# Nanobody substitutions at a helix and strand of an EthD family reductase

A lone proline marked the site, in a loop leading into a strand beside an alanine-rich helix. The target was an EthD family reductase from Pseudomonadota, and the binder was a nanobody. All structures and effects on binding were computed, so they are plausible estimates rather than measurements.

Target sequence: MIRITGTYVWREGARFDHETYEREHMALTRELLTPLGLTRLEAERFLHPKGPRAGEPVAATNAYFASLEQAQAALAQAGAQLAAHVAQYTDLQPQLRLSQLTSIA

Starting nanobody: QVQLQESGGGLVQPGGSLRLSCAASGFTFSSASMSWVRQAPGEGREWVSVISPNGGSTYYVDSVKGRFTIARDNVKNTLYLLMDSLKSDDTAVYYCAKWSLDLGLNYFFYWGQGTQVTVSS

Structure prediction before any mutation:
Amino acid sequence: MIRITGTYVWREGARFDHETYEREHMALTRELLTPLGLTRLEAERFLHPKGPRAGEPVAATNAYFASLEQAQAALAQAGAQLAAHVAQYTDLQPQLRLSQLTSIA
Amino acid sequence: QVQLQESGGGLVQPGGSLRLSCAASGFTFSSASMSWVRQAPGEGREWVSVISPNGGSTYYVDSVKGRFTIARDNVKNTLYLLMDSLKSDDTAVYYCAKWSLDLGLNYFFYWGQGTQVTVSS
């Protein structure tokens, strides 16, 4: 199983609209990635009781695929449209990561 | 070398129409997602529209839905933005942008020089 993670790291003076991200961006992500092999989609909201400090993550998207080929095709086909939508909820740029998951339990 | 050249901007009255073009070279155009991005004076960049490599999927920012149409011609390596029912709020420099993702998963856009669109009575 392959996971694409996009992490939003806080910067002083940044804006992050969690409501628009969790509703509108996640709906768009599911719509675009489902035909490209998406098997699971998660939105993380990182908890900061005293507010985030610069360098701390505030949100992350986790998108799951059966193979590396599907994950790479998803980025190539849908990545630009997803990146364009980011400005609707934040002025941060997500940091992308690919990982291979092994299920232990 | 990626080269993007916008054209078709100009002065129009409210309610008018324009067609923007972007001539692309230096890459396999049919393999790239393409975007139109605009920037008004003193404002940040706004992604107006995006089109997938084969043209089968499109995105529009809410403020232009129903008025703007993105299209591409993969034979002529040209991106288009058809703008109808123009409003003063559409006044901006319009840029053609190419999506790129490197092997380290760093993504970025290549930009053209921009073409000015001014909507004024």

Numbering is sequential along each chain and follows no antibody scheme. Each variant was made from, and compared with, the working design, meaning the best nanobody up to that point.

## 1. Ser57Thr

Introduced into CDR2, Ser57Thr left predicted affinity about the same. The serine had only grazed target Leu32 and Gln81, and threonine made no consistent contact, suggesting that little depended on this peripheral position. The substitution was not kept.

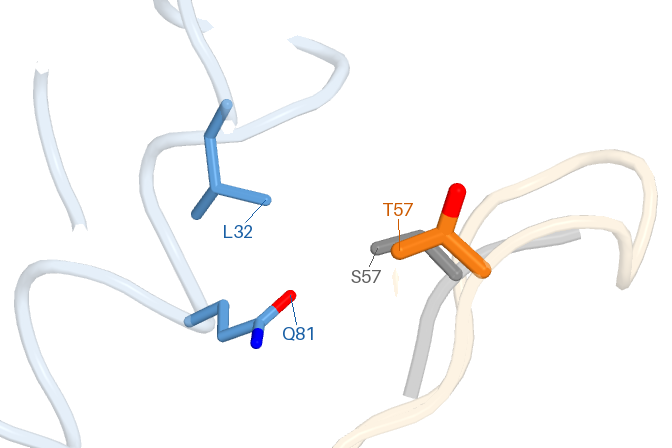
Ser57Thr beside target Leu32 and Gln81, with the old side chain gray, the new one orange and target residues blue. Each close-up shows one of several predicted models, with close polar atoms joined by dashes; a bond that most other predictions lack is treated as absent in the text.

## 2. Leu105Val + Tyr107Val

Predicted binding, given Leu105Val + Tyr107Val in CDR3, dropped. Leu105 had lain along target Leu96, Arg97 and Leu98, while Tyr107 had met target Ala83, Gln93, Pro94 and Leu96. The variant could not be placed reliably. The shorter valines may have fallen short of these surfaces, though their effects were not separated.

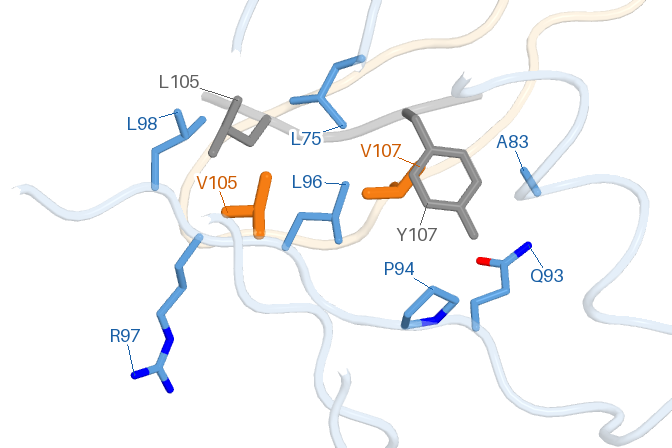
Leu105Val + Tyr107Val with target Ala83, Gln93, Pro94 and Leu96 to Leu98.

## 3. Val50Tyr + Tyr107Phe

After Val50Tyr + Tyr107Phe, modelled binding was greatly reduced, and no dependable complex emerged. Val50 in CDR2 had rested against target Ala80 and Gln81, where the helix may have left too little room for tyrosine. Binder position 107 lost its hydroxyl at the same time, so either change could have contributed.

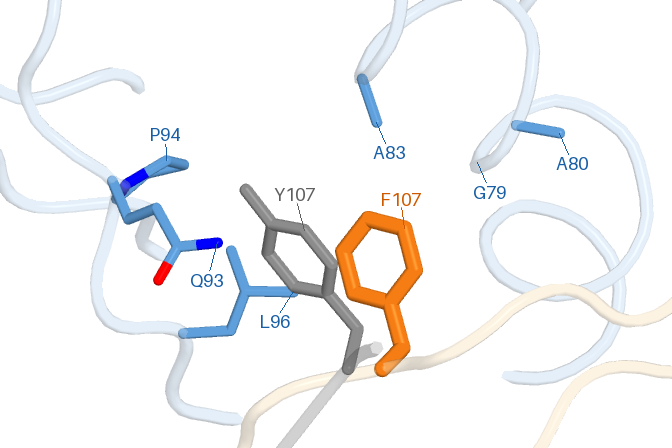
Tyr107Phe with target Gly79, Ala80, Ala83, Gln93, Pro94 and Leu96.

## 4. Tyr59Glu + Leu101Met

Tyr59Glu + Leu101Met gave a lower predicted affinity and an uncertain binding geometry. Tyr59 in CDR2 had leaned on target Gln81, and Leu101 in CDR3 on target Leu75. Trading a ring for a charge, or a branched side chain for a more flexible one, may have loosened the hold on the helix.

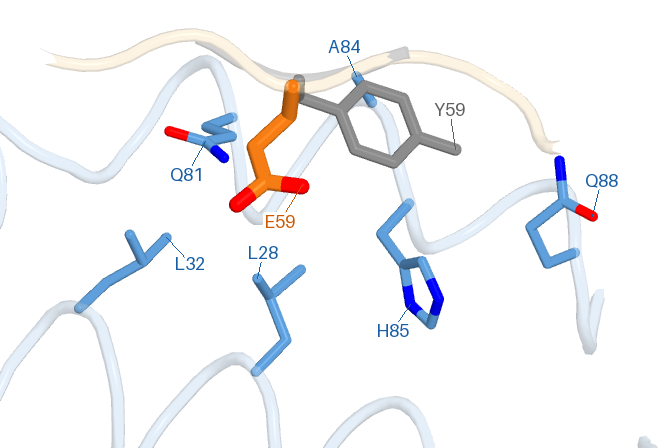
Tyr59Glu, overlaid on the earlier pose, near target Gln81, Ala84 and His85.

## 5. Tyr107Phe

With Tyr107Phe alone, computed binding fell and the nanobody's placement became doubtful. Tyrosine had bridged the target's helix, loop and strand. Its hydrogen bond to target Gln93 came from its backbone, so the contacts did not directly explain the cost of removing the hydroxyl. The larger loss in variant 3 pointed to an added penalty from Val50Tyr.

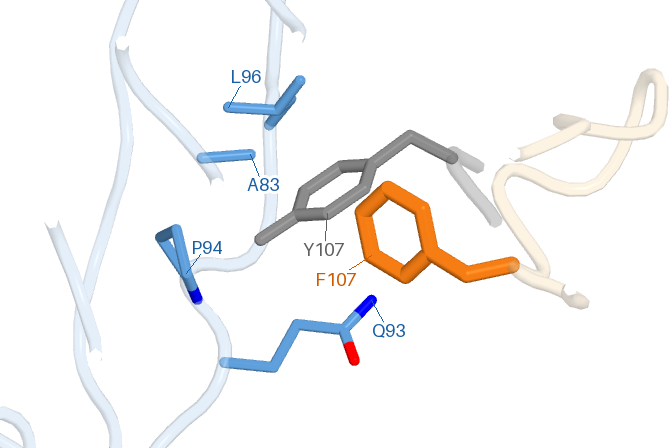
Tyr107Phe, overlaid on the earlier pose, with target Ala83, Gln93, Pro94 and Leu96.

## 6. Ser33Ile + Tyr107Phe

Binding after Ser33Ile + Tyr107Phe was predicted to be reduced, with no trustworthy pose. Ser33 in CDR1 had lightly brushed target Ala76, Gln77 and Ala80. The outcome resembled that of Tyr107Phe alone, so isoleucine offered no evident rescue. The starting nanobody remained the working design.

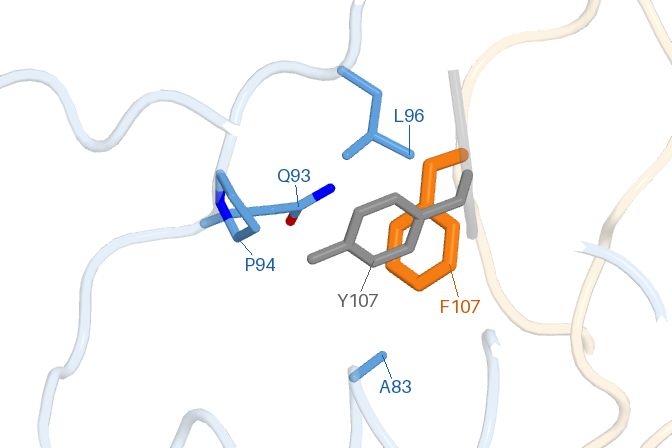
Tyr107Phe, superposed on the earlier pose, among target Ala83, Gln93, Pro94 and Leu96.

## 7. Asn106Ser + Phe109Tyr

Introduced into CDR3, Asn106Ser + Phe109Tyr improved predicted affinity, and both were carried forward. Neither residue at position 106 engaged the target consistently. Phe109 had pressed against target Ala83, whereas tyrosine only skimmed target Ala80, Ala83 and Ala84. These contacts did not account for the gain.

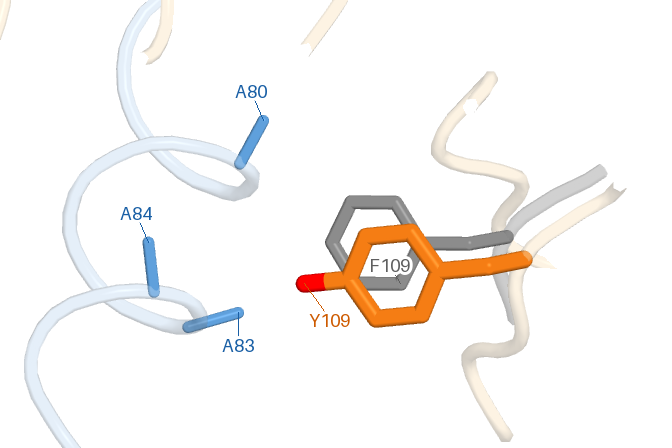
Phe109Tyr beside target Ala80, Ala83 and Ala84.

## 8. Tyr107Trp

Modelled binding, given Tyr107Trp, rose, and the substitution was kept. In the working design, tyrosine had contacted only target Ala83 and Pro94. Tryptophan also reached target Val86, Gln93 and Leu96 and restored the backbone hydrogen bond to Gln93. Its larger ring probably filled the space between helix and loop better, and a hydroxyl was evidently not required.

Elsewhere, binder Ser33 gained a hydrogen bond to the backbone of target Ala76, binder Pro53 met target Gln77, and binder Tyr59 lost contact with target Ala84.

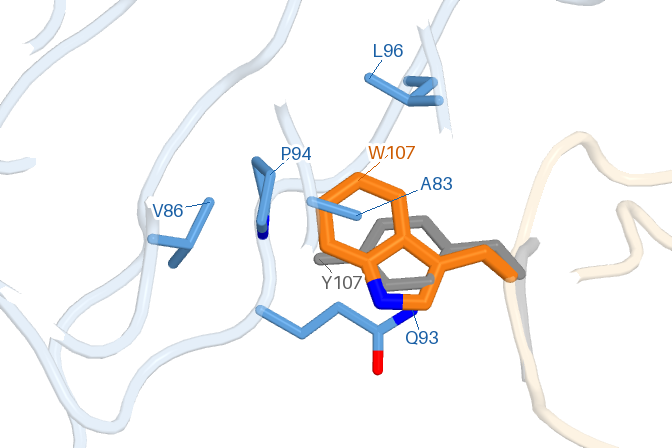
Tyr107Trp with target Ala83, Val86, Gln93, Pro94 and Leu96.

## 9. Ser33Gln + Val50Met

After Ser33Gln + Val50Met, predicted binding was sharply reduced. Whereas serine had hydrogen-bonded to the target backbone at Ala76, glutamine also did so at Leu75, Ala78, Gly79 and Ala80. Methionine kept valine's contact with target Gln81 but exchanged Ala80 for Ala84.

Meanwhile, binder Trp99 lost target Ala83, and binder Trp107 lost its backbone bond to target Gln93. The longer side chains may have gained their helix contacts by unseating CDR3.

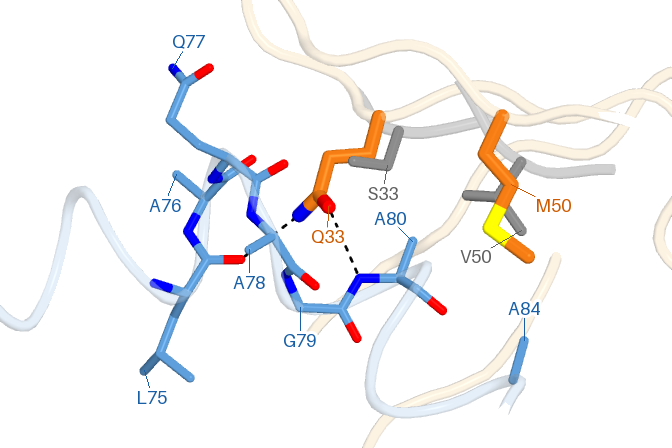
Ser33Gln + Val50Met against target Leu75 to Ala80 and Ala84.

## 10. Trp99Phe + Tyr109Leu

Trp99Phe + Tyr109Leu gave a much lower computed affinity and no well-defined complex. In CDR3, Trp99 had covered target Gly79, Ala80 and Ala83, with Tyr109 at the fringe of the same patch. Such small target residues leave a flat surface suited to rings, and shrinking both binder side chains may have uncovered too much of it.

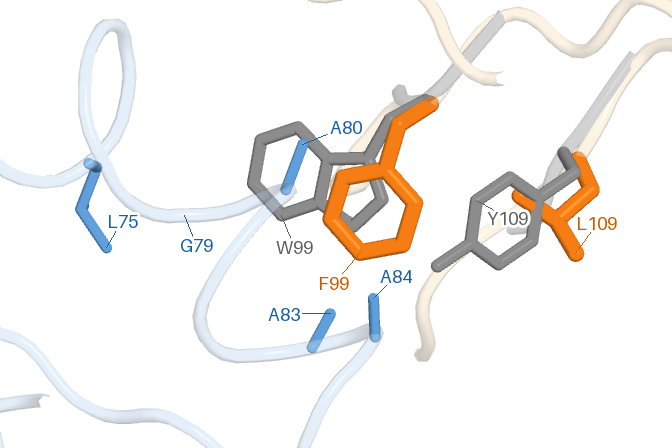
Trp99Phe + Tyr109Leu, overlaid on the earlier pose, with target Gly79, Ala80, Ala83 and Ala84.

## 11. Leu105Lys + Trp107Glu

With Leu105Lys + Trp107Glu, expected binding dropped steeply, and the new contacts could not be established. Leu105 had touched target Leu96 and Arg97, and lysine would have brought a like charge near that arginine. Glutamate probably suited the largely nonpolar seat of binder Trp107 poorly. Neither effect was isolated.

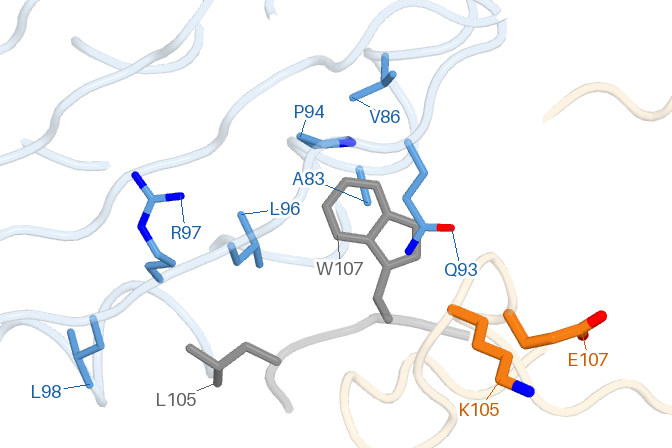
Leu105Lys + Trp107Glu, overlaid on the earlier pose, with target Ala83, Val86, Pro94, Leu96 and Arg97.

## 12. Leu101Ile + Leu105Asn

Binding after Leu101Ile + Leu105Asn was predicted to improve, and both entered the working design. Isoleucine preserved the contact with target Leu75. Asparagine gave up leucine's packing against target Leu96 and Arg97, but its main chain hydrogen-bonded to that of Leu96.

Binder Leu103 now settled onto target Leu96 and Leu98, and binder Trp99 reached target Leu75. CDR3 appeared to have adjusted to pair with the strand, with Leu103 taking over the nonpolar contact.

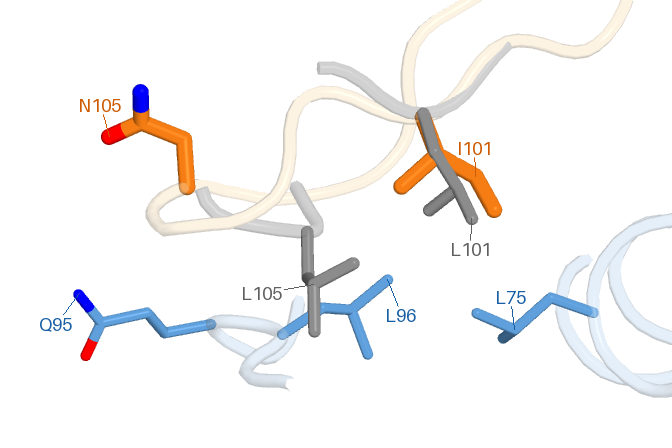
Leu101Ile + Leu105Asn with target Leu75, Gln95 and Leu96, the old binder overlaid on the new pose.

## 13. Ser33Met + Phe108Gln

Introduced together, Ser33Met + Phe108Gln severely compromised predicted affinity and left the pose unresolved. Methionine could not replace serine's hydroxyl in bonding to the backbone of target Ala76, and it may have crowded the helix. Phe108 had only marginal contact with target Gln93 but might have supported the shape of CDR3.

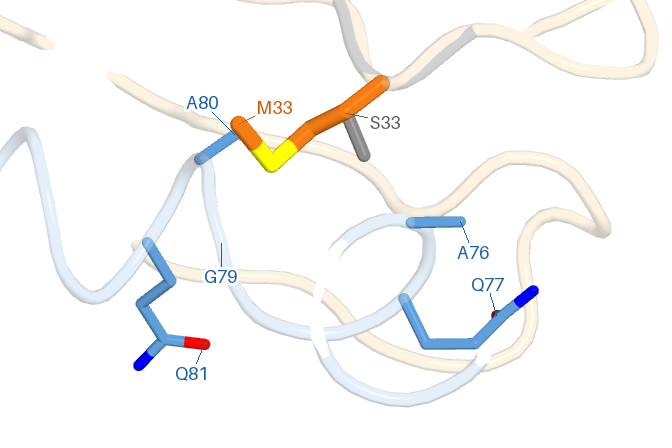
Ser33Met, overlaid on the earlier pose, with target Ala76, Gln77 and Gly79 to Gln81.

## 14. Ser52Asn + Ser57Thr

Computed binding, given Ser52Asn + Ser57Thr in CDR2, stayed roughly level, and neither was retained. Asparagine turned a glancing contact with target Gln77 into packing and a hydrogen bond, while position 57 still only grazed target Gln81. The new bond may have done little more than replace bonds to water.

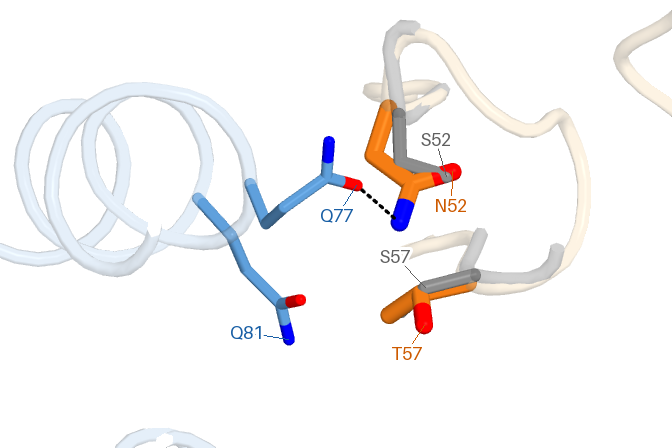
Ser52Asn + Ser57Thr beside target Gln77 and Gln81.

## 15. Ser31Asp + Trp99Phe

After Ser31Asp + Trp99Phe, modelled binding was improved, and both were adopted. Position 31 in CDR1 made no stable contact before or after. Phenylalanine lost tryptophan's contact with target Leu75 but still covered target Gly79, Ala80 and Ala83, leaving the gain unexplained. Its acceptance here cast suspicion on Tyr109Leu in variant 10, although the surrounding sequence differed.

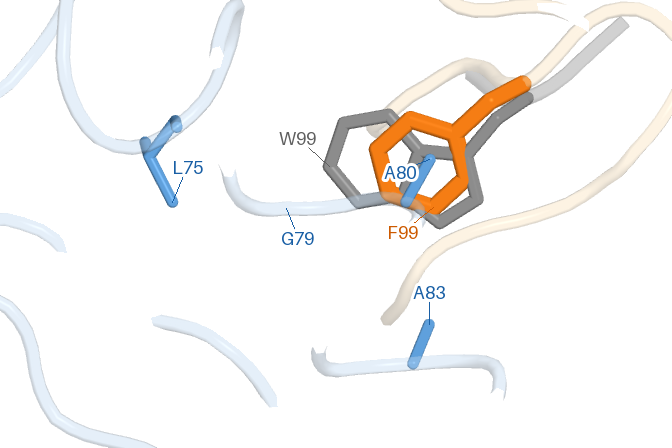
Trp99Phe with target Leu75, Gly79, Ala80 and Ala83.

## 16. Asn105Gly + Trp107Leu

Asn105Gly + Trp107Leu gave a far weaker predicted affinity, without a credible bound arrangement. Leucine probably could not span target Ala83, Val86, Gln93, Pro94 and Leu96 as tryptophan had. Glycine could in principle keep the main-chain bond to target Leu96 but may have made CDR3 too flexible. The working design was unchanged.

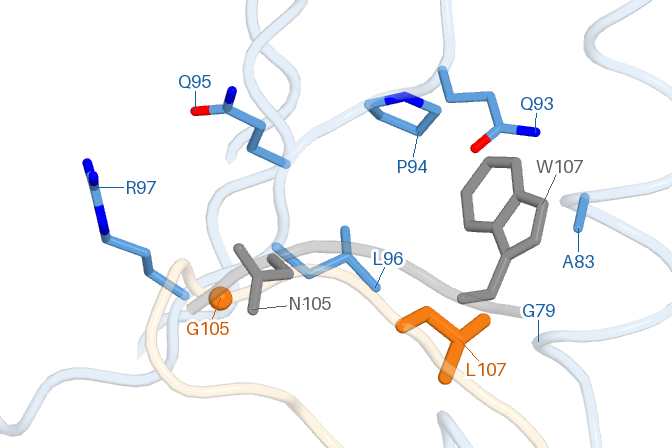
Asn105Gly + Trp107Leu with target Gly79, Ala83 and Gln93 to Arg97.

## The final design and the target's preferences

Variant 15 was the best overall, with a confidently modelled interface and far better predicted binding than the start. It carried Ser31Asp + Trp99Phe + Leu101Ile + Leu105Asn + Asn106Ser + Tyr107Trp + Phe109Tyr.

Final sequence: QVQLQESGGGLVQPGGSLRLSCAASGFTFSDASMSWVRQAPGEGREWVSVISPNGGSTYYVDSVKGRFTIARDNVKNTLYLLMDSLKSDDTAVYYCAKFSIDLGNSWFYYWGQGTQVTVSS

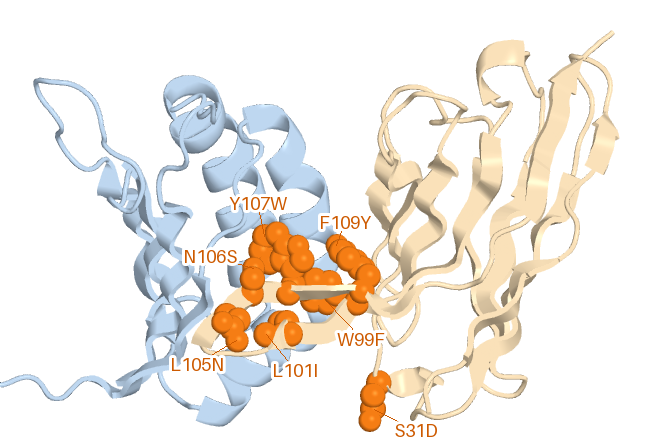
The final complex, with the target pale blue, the binder pale orange and side chains that differ from the start as orange spheres.

The predictions favored a large aromatic residue at binder position 107, best of all tryptophan, lying between target Pro94 and the helix. Along the target's strand and loop, they favored main-chain pairing of binder Gly104 and Asn105 with target Leu96. This was flanked by nonpolar binder Leu103 over target Leu96 and Leu98, and by binder Ser106 hydrogen-bonding to target Gln93 and the Pro94 backbone.

Against the helix, the favored binder had a ring at position 99 over target Gly79, Ala80 and Ala83, a branched nonpolar residue at 101 against target Leu75, and compact Ser33 and Val50. Its framework Trp47 and CDR2 residues Pro53 and Tyr59 completed that face.

The predictions disfavored variants with smaller or charged residues at binder position 107, or bulkier ones at 33 and 50, although most of this evidence came from paired substitutions. Extra hydrogen bonds did not ensure better predicted binding, particularly when they came with a loss of CDR3 contacts.